This target is a SnoaL-like domain protein, possibly one domain of a longer chain. Such domains typically fold as a curved sheet packed against helices. The binder is a minibinder of 88 residues.

Target sequence: MMVKEAENLENQENLELFCNEWLNAWTGNKPKNLIDFYADDTYYRDPANSEGINGCEHLLNYFEKLLKRNPNWKWELIELFPTEKGFNFKWKSTIPIGTEQIIEYGMDIVELEPSNKRKIKRNEVYFDRTQFFSTLKKKM

Starting binder sequence: NDDDRYRYRVRLRRRHDPDDDDDYAVVTIVRSRRDGSGRPAELTFSVWLDEKVLSALKSASGGRFDSEADYSRADALAILELAAEAAL

This is the structural model for those sequences.
Amino acid sequence: MMVKEAENLENQENLELFCNEWLNAWTGNKPKNLIDFYADDTYYRDPANSEGINGCEHLLNYFEKLLKRNPNWKWELIELFPTEKGFNFKWKSTIPIGTEQIIEYGMDIVELEPSNKRKIKRNEVYFDRTQFFSTLKKKM
Amino acid sequence: NDDDRYRYRVRLRRRHDPDDDDDYAVVTIVRSRRDGSGRPAELTFSVWLDEKVLSALKSASGGRFDSEADYSRADALAILELAAEAAL
């Protein structure tokens, strides 16, 4: 009982530490730091890339463009849910756009490489883009 | 009626990124009060241009790219949505 609870708490803490390190790499124009968190044959998707991006080389190209245009977005881990293959988590994004600041929330699926749990094998980003657009329109 | 109280100005500028040898757009939407009071609200997006994004921005702006002009609120918000979608 107590050993299993200690192992679960340690697993939770280790995953949260990894997630926070990874989220920090999303801020700033540091695409090579960000891509280092991904396995060579990773899969990535977000609402802008619903068909998915396969492989580190294609993903790096996307990150280079995304981070260059959006270096000041900030990301906070709100809540993390361990899974058999990695974790899912809720994030809060603080998005400076012009003179305004937008707060958005979303969730990711994250699966880690079985042979190296410091590498992301699958990452899927989900958030409500209708809510995001509605929030922007309210600023206007 | 927001168009009676506010002015909606949109600036669309094409830029070249020498590092990537790539074109992008800077899209700025400013809402200001017609009476000059208060601070303007401003949203700015930098988005790279492919054929679809360029065509959509031209259509939404009435063919006025590399320009700065006044729009109705409805037209400014249509441009805003395209810019925000392309920036994500």
């Amino acid at each position: 009982m107590m050993v299993k609870e200690a192992e679960n708490l340690e697993n939770q803490e280790n995953l949260e530490l990894f997630c926070n390190e990874w989220l920090n790499a999303w801020t700033g124009n540091k695409p090579k730091n960000l891509i280092d968190f991904y396995a060579d044959d990773t899969y990535y998707r977000d609402p802008a890339n619903s068909e998915g991006i396969n492989g580190c080389e294609h993903l790096l190209n996307y990150f280079e463009k995304l981070l260059k245009r959006n270096p000041n977005w900030k990301w906070e881990l709100i809540e993390l849910f361990p899974t058999e293959k990695g974790f899912n988590f809720k994030w809060k994004s603080t998005i400076p756009i012009g003179t305004e600041q937008i707060i958005e929330y979303g969730m990711d699926i994250v699966e880690l490489e079985p042979s190296n749990k410091r590498k992301i094998k699958r990452n899927e980003v989900y958030f409500d883009r209708t809510q995001f657009f509605s929030t922007l329109k309210k600023k206007m | 009626n927001d168009d009676d109280r506010y002015r909606y100005r949109v600036r669309l500028r094409r830029r070249h990124d020498p590092d990537d040898d790539d074109d992008y757009a800077v899209v700025t939407i400013v809402r200001s009060r017609r009476d000059g009071s208060g601070r303007p609200a401003e949203l700015t997006f930098s988005v790279w241009l492919d054929e679809k994004v360029l065509s959509a921005l031209k259509s939404a702006s009435g063919g006025r790219f590399d320009s700065e002009a006044d729009y109705s609120r409805a037209d400014a918000l249509a441009i805003l949505e395209l810019a925000a979608e392309a920036a994500l």

The site combines positive charge with greasy surface. On the target, Lys65, Lys68 and Arg69 form a basic patch on one helix, and Arg129 and Lys137 add charge on another. Around them lie Ile97, Phe127, Phe132, Phe133, Leu136 and Met140, with Thr99 in a loop beside a strand. The starting binder sets acids (Asp17, Asp19, Asp20, Asp22) against the basic patch, runs its third strand along Thr99 and Ile97, and lays its second helix over Phe133, Leu136 and Lys137.

Nobody has measured binding here: structures and effects alike are computed by a structure prediction model. Each step below is compared with the best design so far, the parent.

### Step 1: E42T/L80Y

Glu42, on the binder's third strand, bonds through its backbone to the target's Thr99 and also packs against it. Leu80, on the second helix, rests on the target's Leu136 and Lys137. The replacements are Thr at 42 and Tyr at 80.

In comparison to the parent, the binder carrying E42T/L80Y shows a predicted loss of affinity for the target. Thr42 keeps the backbone bonds and adds a side-chain hydrogen bond to the backbone of Thr99, while Tyr80 touches Leu136 but no longer Lys137. Tyr's larger ring may fit this spot less well than Leu. The parent is unchanged.

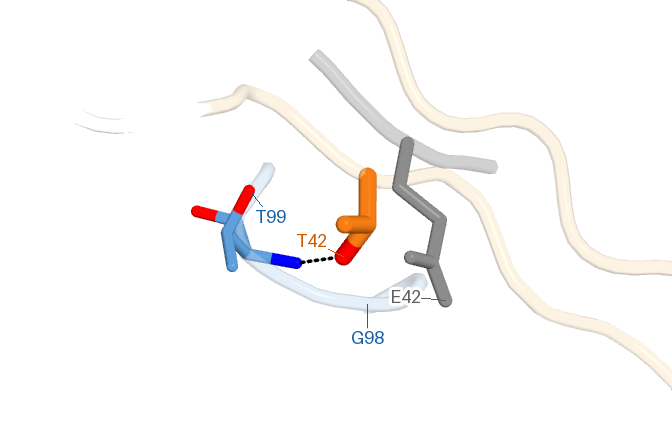
Close-up of E42T beside the target's Gly98 and Thr99, with the old side chain gray, the new one orange and the target's residues blue. Dashes in these pictures mark polar contacts in a single prediction; the description keeps to bonds found in a majority of the models.

### Step 2: E42R/L80T

The same two positions change again, with Arg replacing Glu42 at Thr99 and Thr replacing Leu80 over Leu136 and Lys137.

Here E42R/L80T is predicted to keep binding steady. Arg42 retains every contact Glu42 had with Thr99, and Thr80 exchanges Lys137 for Met140. Position 42 meets Thr99 largely through its backbone, which may be why the change of charge costs little. The parent stays as it was.

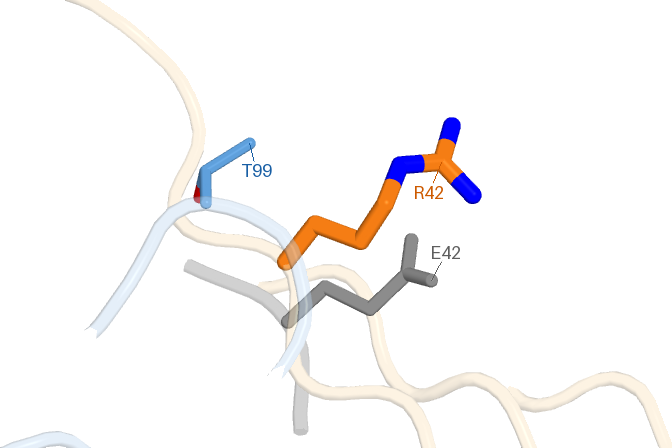
Close-up of E42R beside the target's Thr99.

### Step 3: D19W/E85A

Asp19, in a binder loop, forms a salt bridge with the target's Lys68. Glu85, on the second helix, pairs with Arg129 and lies against Phe133. Trp replaces the first and Ala the second.

The modelled consequence of D19W/E85A for complex formation is no difference. Trp19 finds no steady partner, and Ala85 makes only faint contact with Arg129 and Phe133. The two lost salt bridges may be exposed enough to contribute little. The parent is kept.

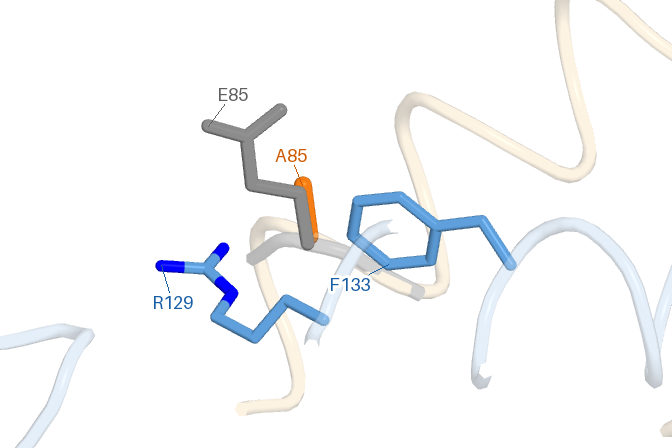
Close-up of E85A beside the target's Arg129 and Phe133.

### Step 4: E85W/A87S

Glu85 again starts from its salt bridge with Arg129 and its contact with Phe133, and this time Trp replaces it. Ala87, further along the same helix, only grazes the target's Asn70 and becomes Ser.

Benchmarked against the parent, the E85W/A87S variant is predicted to rank lower for binding. Trp85 does cover Arg129 and Phe133, and Ser87 grazes Arg69 and Asn70, but the binder's Tyr8 loses its packing on Met140. Trp's bulk is a likelier culprit than the missing charge, since Ala85 was tolerated in Step 3. The parent carries on.

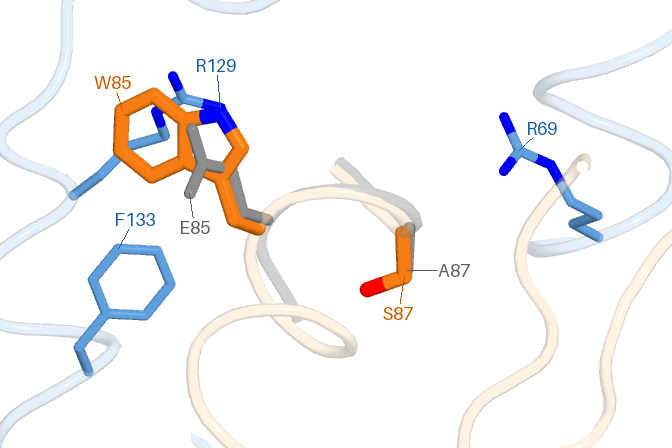
Close-up of E85W and A87S beside the target's Arg69, Arg129 and Phe133.

### Step 5: D19M/T44M

Asp19, with its salt bridge to Lys68, now gives way to Met. Thr44, on the third strand, makes slight contact with the target's Ile97 and Gly98 and also becomes Met.

Should D19M/T44M be made, the model expects recognition of the target to continue unaltered. Met19 has no steady contact, Met44 touches the target as lightly as Thr44 did, and the neighboring Asp22 loses its salt bridge with Lys65. As in Step 3, the charge at 19 seems dispensable. The parent remains.

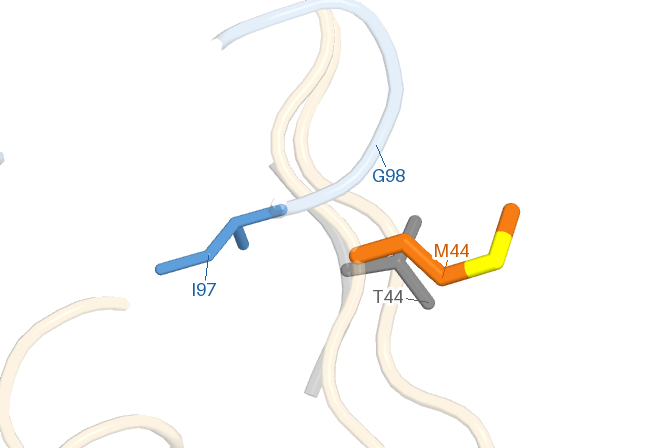
Close-up of T44M beside the target's Ile97 and Gly98.

### Step 6: D22F/R73K

Asp22, on the second strand, forms a salt bridge with the target's Lys65. Arg73, on the second helix, lightly touches Lys137 and Met140. Phe and Lys take their places.

Predicted binding after D22F/R73K is worse than that of the parent. Phe22 finds no steady contact, and Lys73 reaches only Met140, faintly. Removing a negative charge near Lys65 may matter, although Step 5 lost the same salt bridge without penalty, so the contacts leave the cause open. The parent is retained.

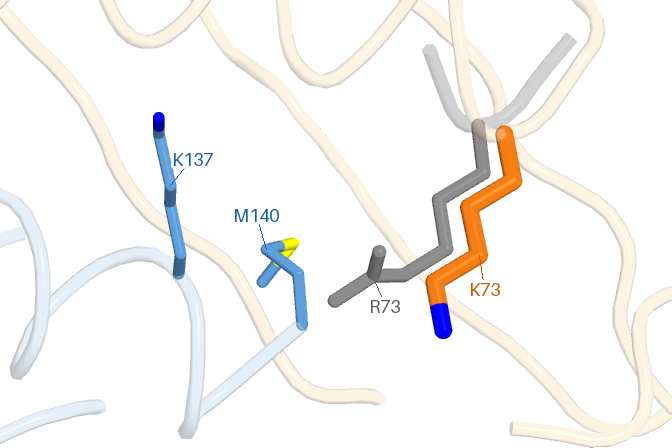
Close-up of R73K beside the target's Lys137 and Met140.

### Step 7: L77I/E81H

Both residues sit on the second helix. Leu77 packs against the target's Lys137 and Met140, while Glu81 lies on Phe133 and forms a salt bridge with Lys137. Ile and His replace them.

In comparison to the parent, L77I/E81H shows a large predicted loss of affinity. The model no longer places the binder with confidence, so no new contacts can be read. His lacks Glu's dependable negative charge opposite Lys137, which may contribute, but the share of each replacement is unknown. The parent stands.

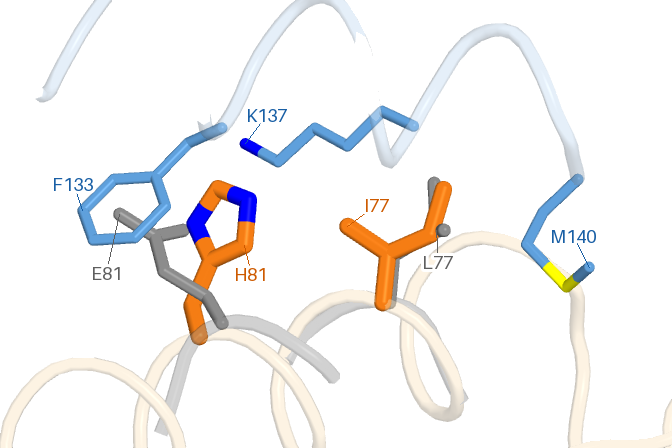
Close-up of L77I and E81H, the variant laid onto the earlier design's pose, beside the target's Phe133, Lys137 and Met140.

### Step 8: E42R/L82V

Arg replaces Glu42 once more, at the strand position bonded to Thr99. Its companion is now Val for Leu82, a second-helix residue without steady target contact.

Here E42R/L82V is predicted to raise binding. Arg42 keeps the contacts with Thr99 and Val82 still has none. Nearby, the binder's Ser46 gains a hydrogen bond to Arg69, and Trp48 gains one to the backbone of Lys65 as well as packing on Lys68. These additions fit the gain, but they cannot be assigned to either replacement, and E42R brought no gain alongside L80T. Both are carried forward in the new parent.

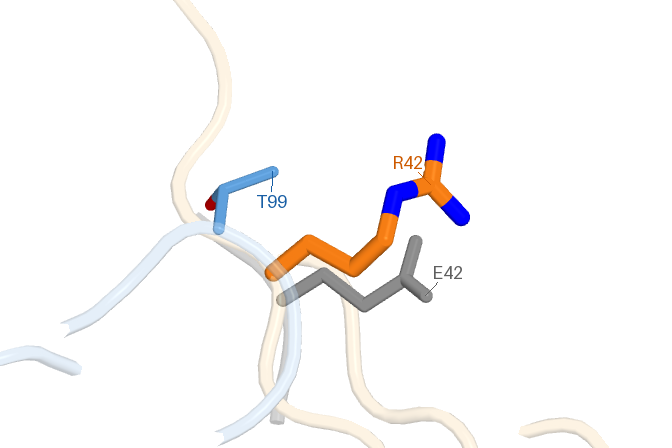
Close-up of E42R beside the target's Thr99.

### Step 9: R39H/R73Y

Arg39, in a binder loop, has no steady target contact and becomes His. Arg73, which brushes Lys137 and Met140, becomes Tyr.

The modelled consequence of R39H/R73Y for complex formation is a loss. Tyr73 packs on Met140 and His39 touches nothing, while Tyr8 loses its hydrogen bond to the backbone of Met140, Leu43 its packing there, and Asp20 its salt bridge with Lys68. The bulky Tyr ring may crowd its neighbors around Met140. The parent of Step 8 is kept.

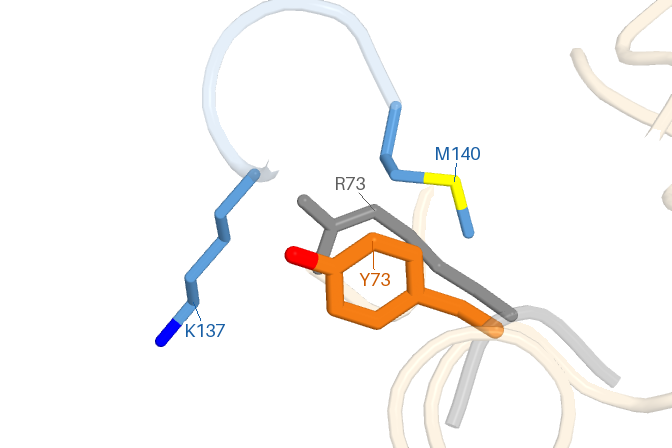
Close-up of R73Y beside the target's Lys137 and Met140.

### Step 10: D17N/R42S

Asp17, on the first strand, forms salt bridges with the target's Lys68 and Arg69. Arg42 holds Thr99 through its backbone and by packing. Asn and Ser replace them.

Benchmarked against the parent, the D17N/R42S variant is predicted to rank lower for binding. Asn17 only skims Lys68. Ser42 keeps the backbone bonds and adds a side-chain hydrogen bond to Thr99's backbone, but Tyr24 and Ser46 both lose their contacts with Arg69. Asn is neutral and cannot form Asp's salt bridges, a plausible part of the loss. The parent is unchanged.

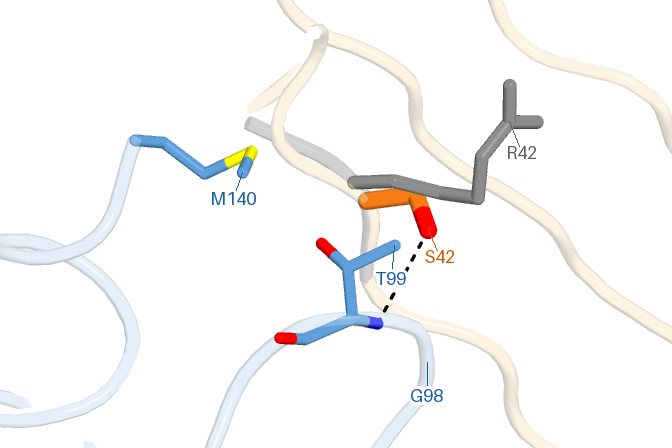
Close-up of R42S beside the target's Gly98, Thr99 and Met140.

### Step 11: S46K/V47E

Ser46, on the third strand, hydrogen-bonds to the target's Arg69, and its neighbor Val47 lightly touches the same residue. Lys and Glu replace them.

Should S46K/V47E be made, the model expects recognition of the target to deteriorate sharply. Glu47 gains a salt bridge with Arg69, but Lys46 has no steady contact. Asp17 and Tyr24 lose their hold on Arg69, and Arg42 loses its backbone-to-backbone bond with Thr99. Lys46 may repel the like-charged Arg69. The parent stays.

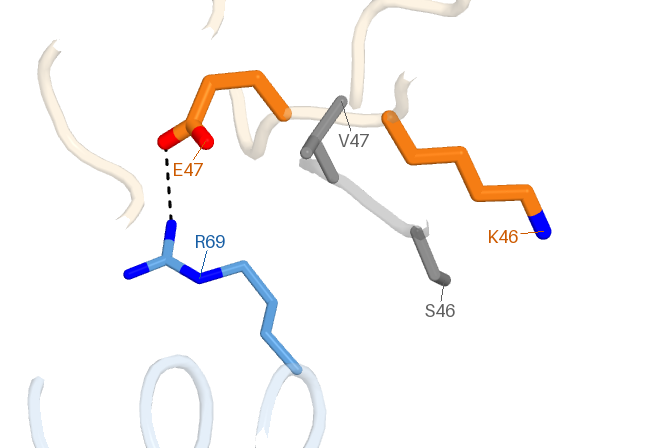
Close-up of S46K and V47E beside the target's Arg69.

### Step 12: D20F/E81D

Asp20, in a binder loop, forms a salt bridge with the target's Lys68. Glu81, on the second helix, forms one with Lys137. Phe replaces the first and Asp the second.

Predicted binding after D20F/E81D is better than that of the parent. Phe20 spreads over Glu64, Lys65 and Lys68, and Asp81 keeps the salt bridge with Lys137. Leu77 loses Lys137 and Leu88 loses Trp73. Phe's broad surface can cover the carbon chains of the lysines, a likely source of the gain, though the two replacements were not separated. Both join E42R and L82V in the new parent.

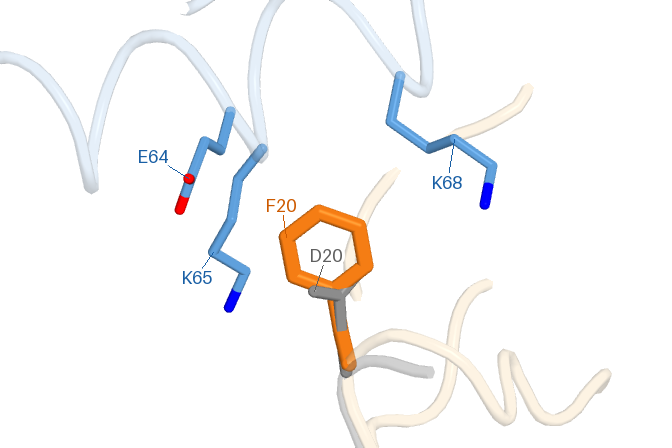
Close-up of D20F beside the target's Glu64, Lys65 and Lys68.

### Step 13: Y24D/V47A

Tyr24, on the second strand, lies against the target's Arg69, which Val47 also touches lightly. Asp and Ala replace them.

In comparison to the parent, Y24D/V47A shows a large predicted loss of affinity. Asp24 forms a salt bridge with Arg69 and Ala47 touches it as faintly as Val did. However, Asp22 loses its salt bridge with Lys65, and Ser46 and Trp48 lose hydrogen bonds to Arg69 and Lys65. The small Asp probably cannot replace the surface of Tyr's ring. The parent is retained.

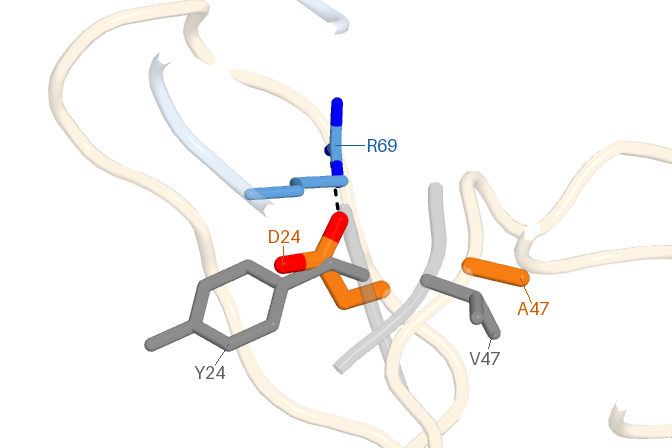
Close-up of Y24D and V47A beside the target's Arg69.

### Step 14: L80K/E85M

Leu80 packs on Leu136 and Lys137, and Glu85 pairs with Arg129 while lying on Phe133. Lys and Met replace them.

Here L80K/E85M is predicted to lower binding severely. The binder shifts on the target: Lys80 pairs with Glu100 and packs on Ile97 and Ile102, while Met85 meets Glu104 and Phe132. Tyr8, Ile29 and Arg31 all lose their packing on Met140. A positive Lys80 would be unwelcome near Lys137, which may help drive the shift. The parent remains.

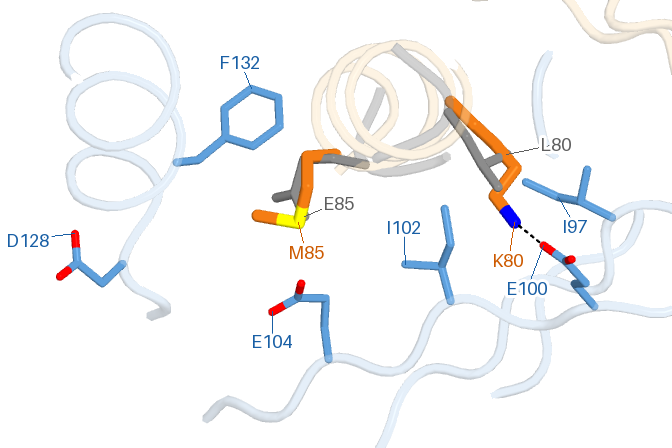
Close-up of L80K and E85M, the old binder laid onto the new pose, beside the target's Ile97, Glu100, Ile102, Glu104, Asp128 and Phe132.

### Step 15: N1S/L54K

Asn1, at the start of the chain, and Leu54, on the first helix, have no steady contact with the target. Ser and Lys replace them.

The modelled consequence of N1S/L54K for complex formation is no difference. Neither new residue gains a steady contact, and both probably lie too far from the target to matter. The parent carries on.

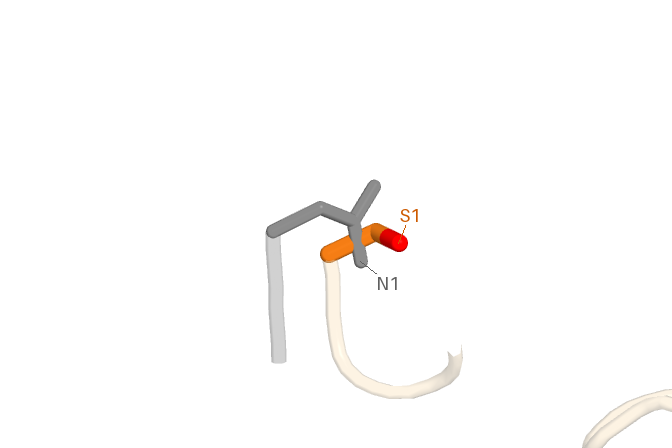
Close-up of N1S, with no target residue close enough to be drawn.

### Step 16: L43V/A84M

Leu43, on the third strand, packs against the target's Ile97, Glu100, Leu136 and Met140. Ala84, on the second helix, rests on Phe133. Val and Met replace them.

Benchmarked against the parent, the L43V/A84M variant is predicted to rank lower for binding. Val43 loses Leu136. Met84 adds Leu136 and Lys137 to Phe133, but Tyr8 and Leu77 lose Met140, and Glu85 loses Phe133. Val is smaller than Leu and may fill the pocket less well. The parent is kept.

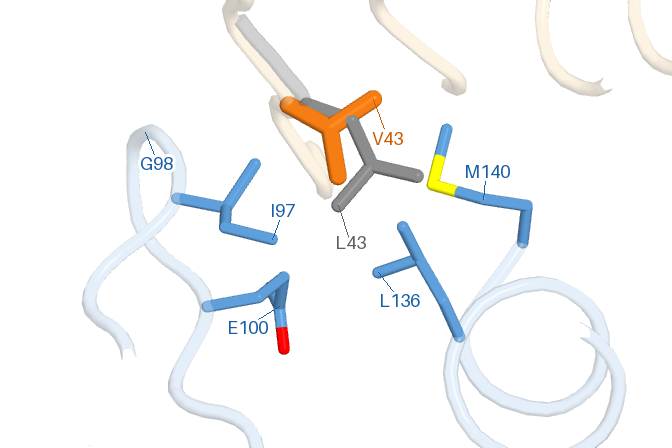
Close-up of L43V beside the target's Ile97, Gly98, Glu100, Leu136 and Met140.

### The best design

The best design is the parent set in Step 12, which carries D20F, E42R, E81D and L82V. It is predicted to bind far better than the starting binder, and its modelled interface is confident.

Final binder sequence: NDDDRYRYRVRLRRRHDPDFDDDYAVVTIVRSRRDGSGRPARLTFSVWLDEKVLSALKSASGGRFDSEADYSRADALAILDVAAEAAL

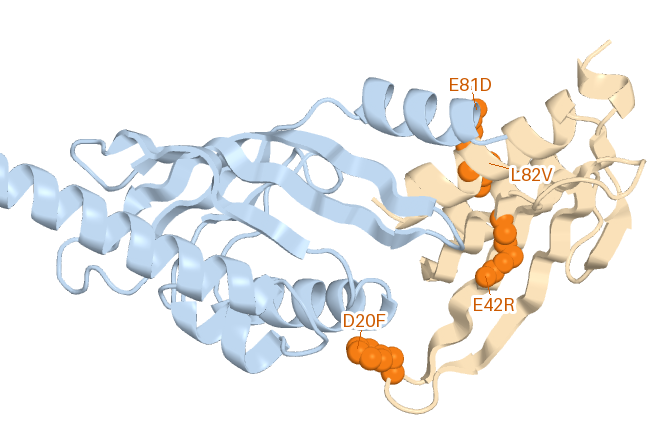
The whole final complex, with the target pale blue, the binder pale orange and the side chains that differ from the start shown as orange spheres.

### What this target wants from a binder

The predictions favor a binder that answers the basic patch with both acids and aromatic surface. Asp17 and Asp22 are best kept acidic, since the variants that neutralized them ranked lower, though each had a companion replacement. Asp19 is more forgiving: Trp and Met there cost nothing overall. Position 20 favors Phe across Lys65 and Lys68, and position 24 favors Tyr on Arg69. Ser46 and Val47 are better left without added charge.

On the third strand, backbone bonding to Thr99 matters at position 42. Arg appears there in one neutral and one improved variant, Thr and Ser only in weaker ones, always with a partner. Leu43 suits the greasy pocket of Ile97, Leu136 and Met140.

The second helix favors Leu at 77 and 80, although Thr80 was tolerated once, and an acid at 81 facing Lys137. Position 85 accepts Glu or Ala, while Trp and Met came with losses. Arg73 and the small Ala84 also look worth keeping. The main things to avoid are bulk forced into the helix, positive charge near Lys137 or Arg69, and trading Tyr24's surface for a single salt bridge. Because the replacements came in pairs, these remain leanings rather than rules.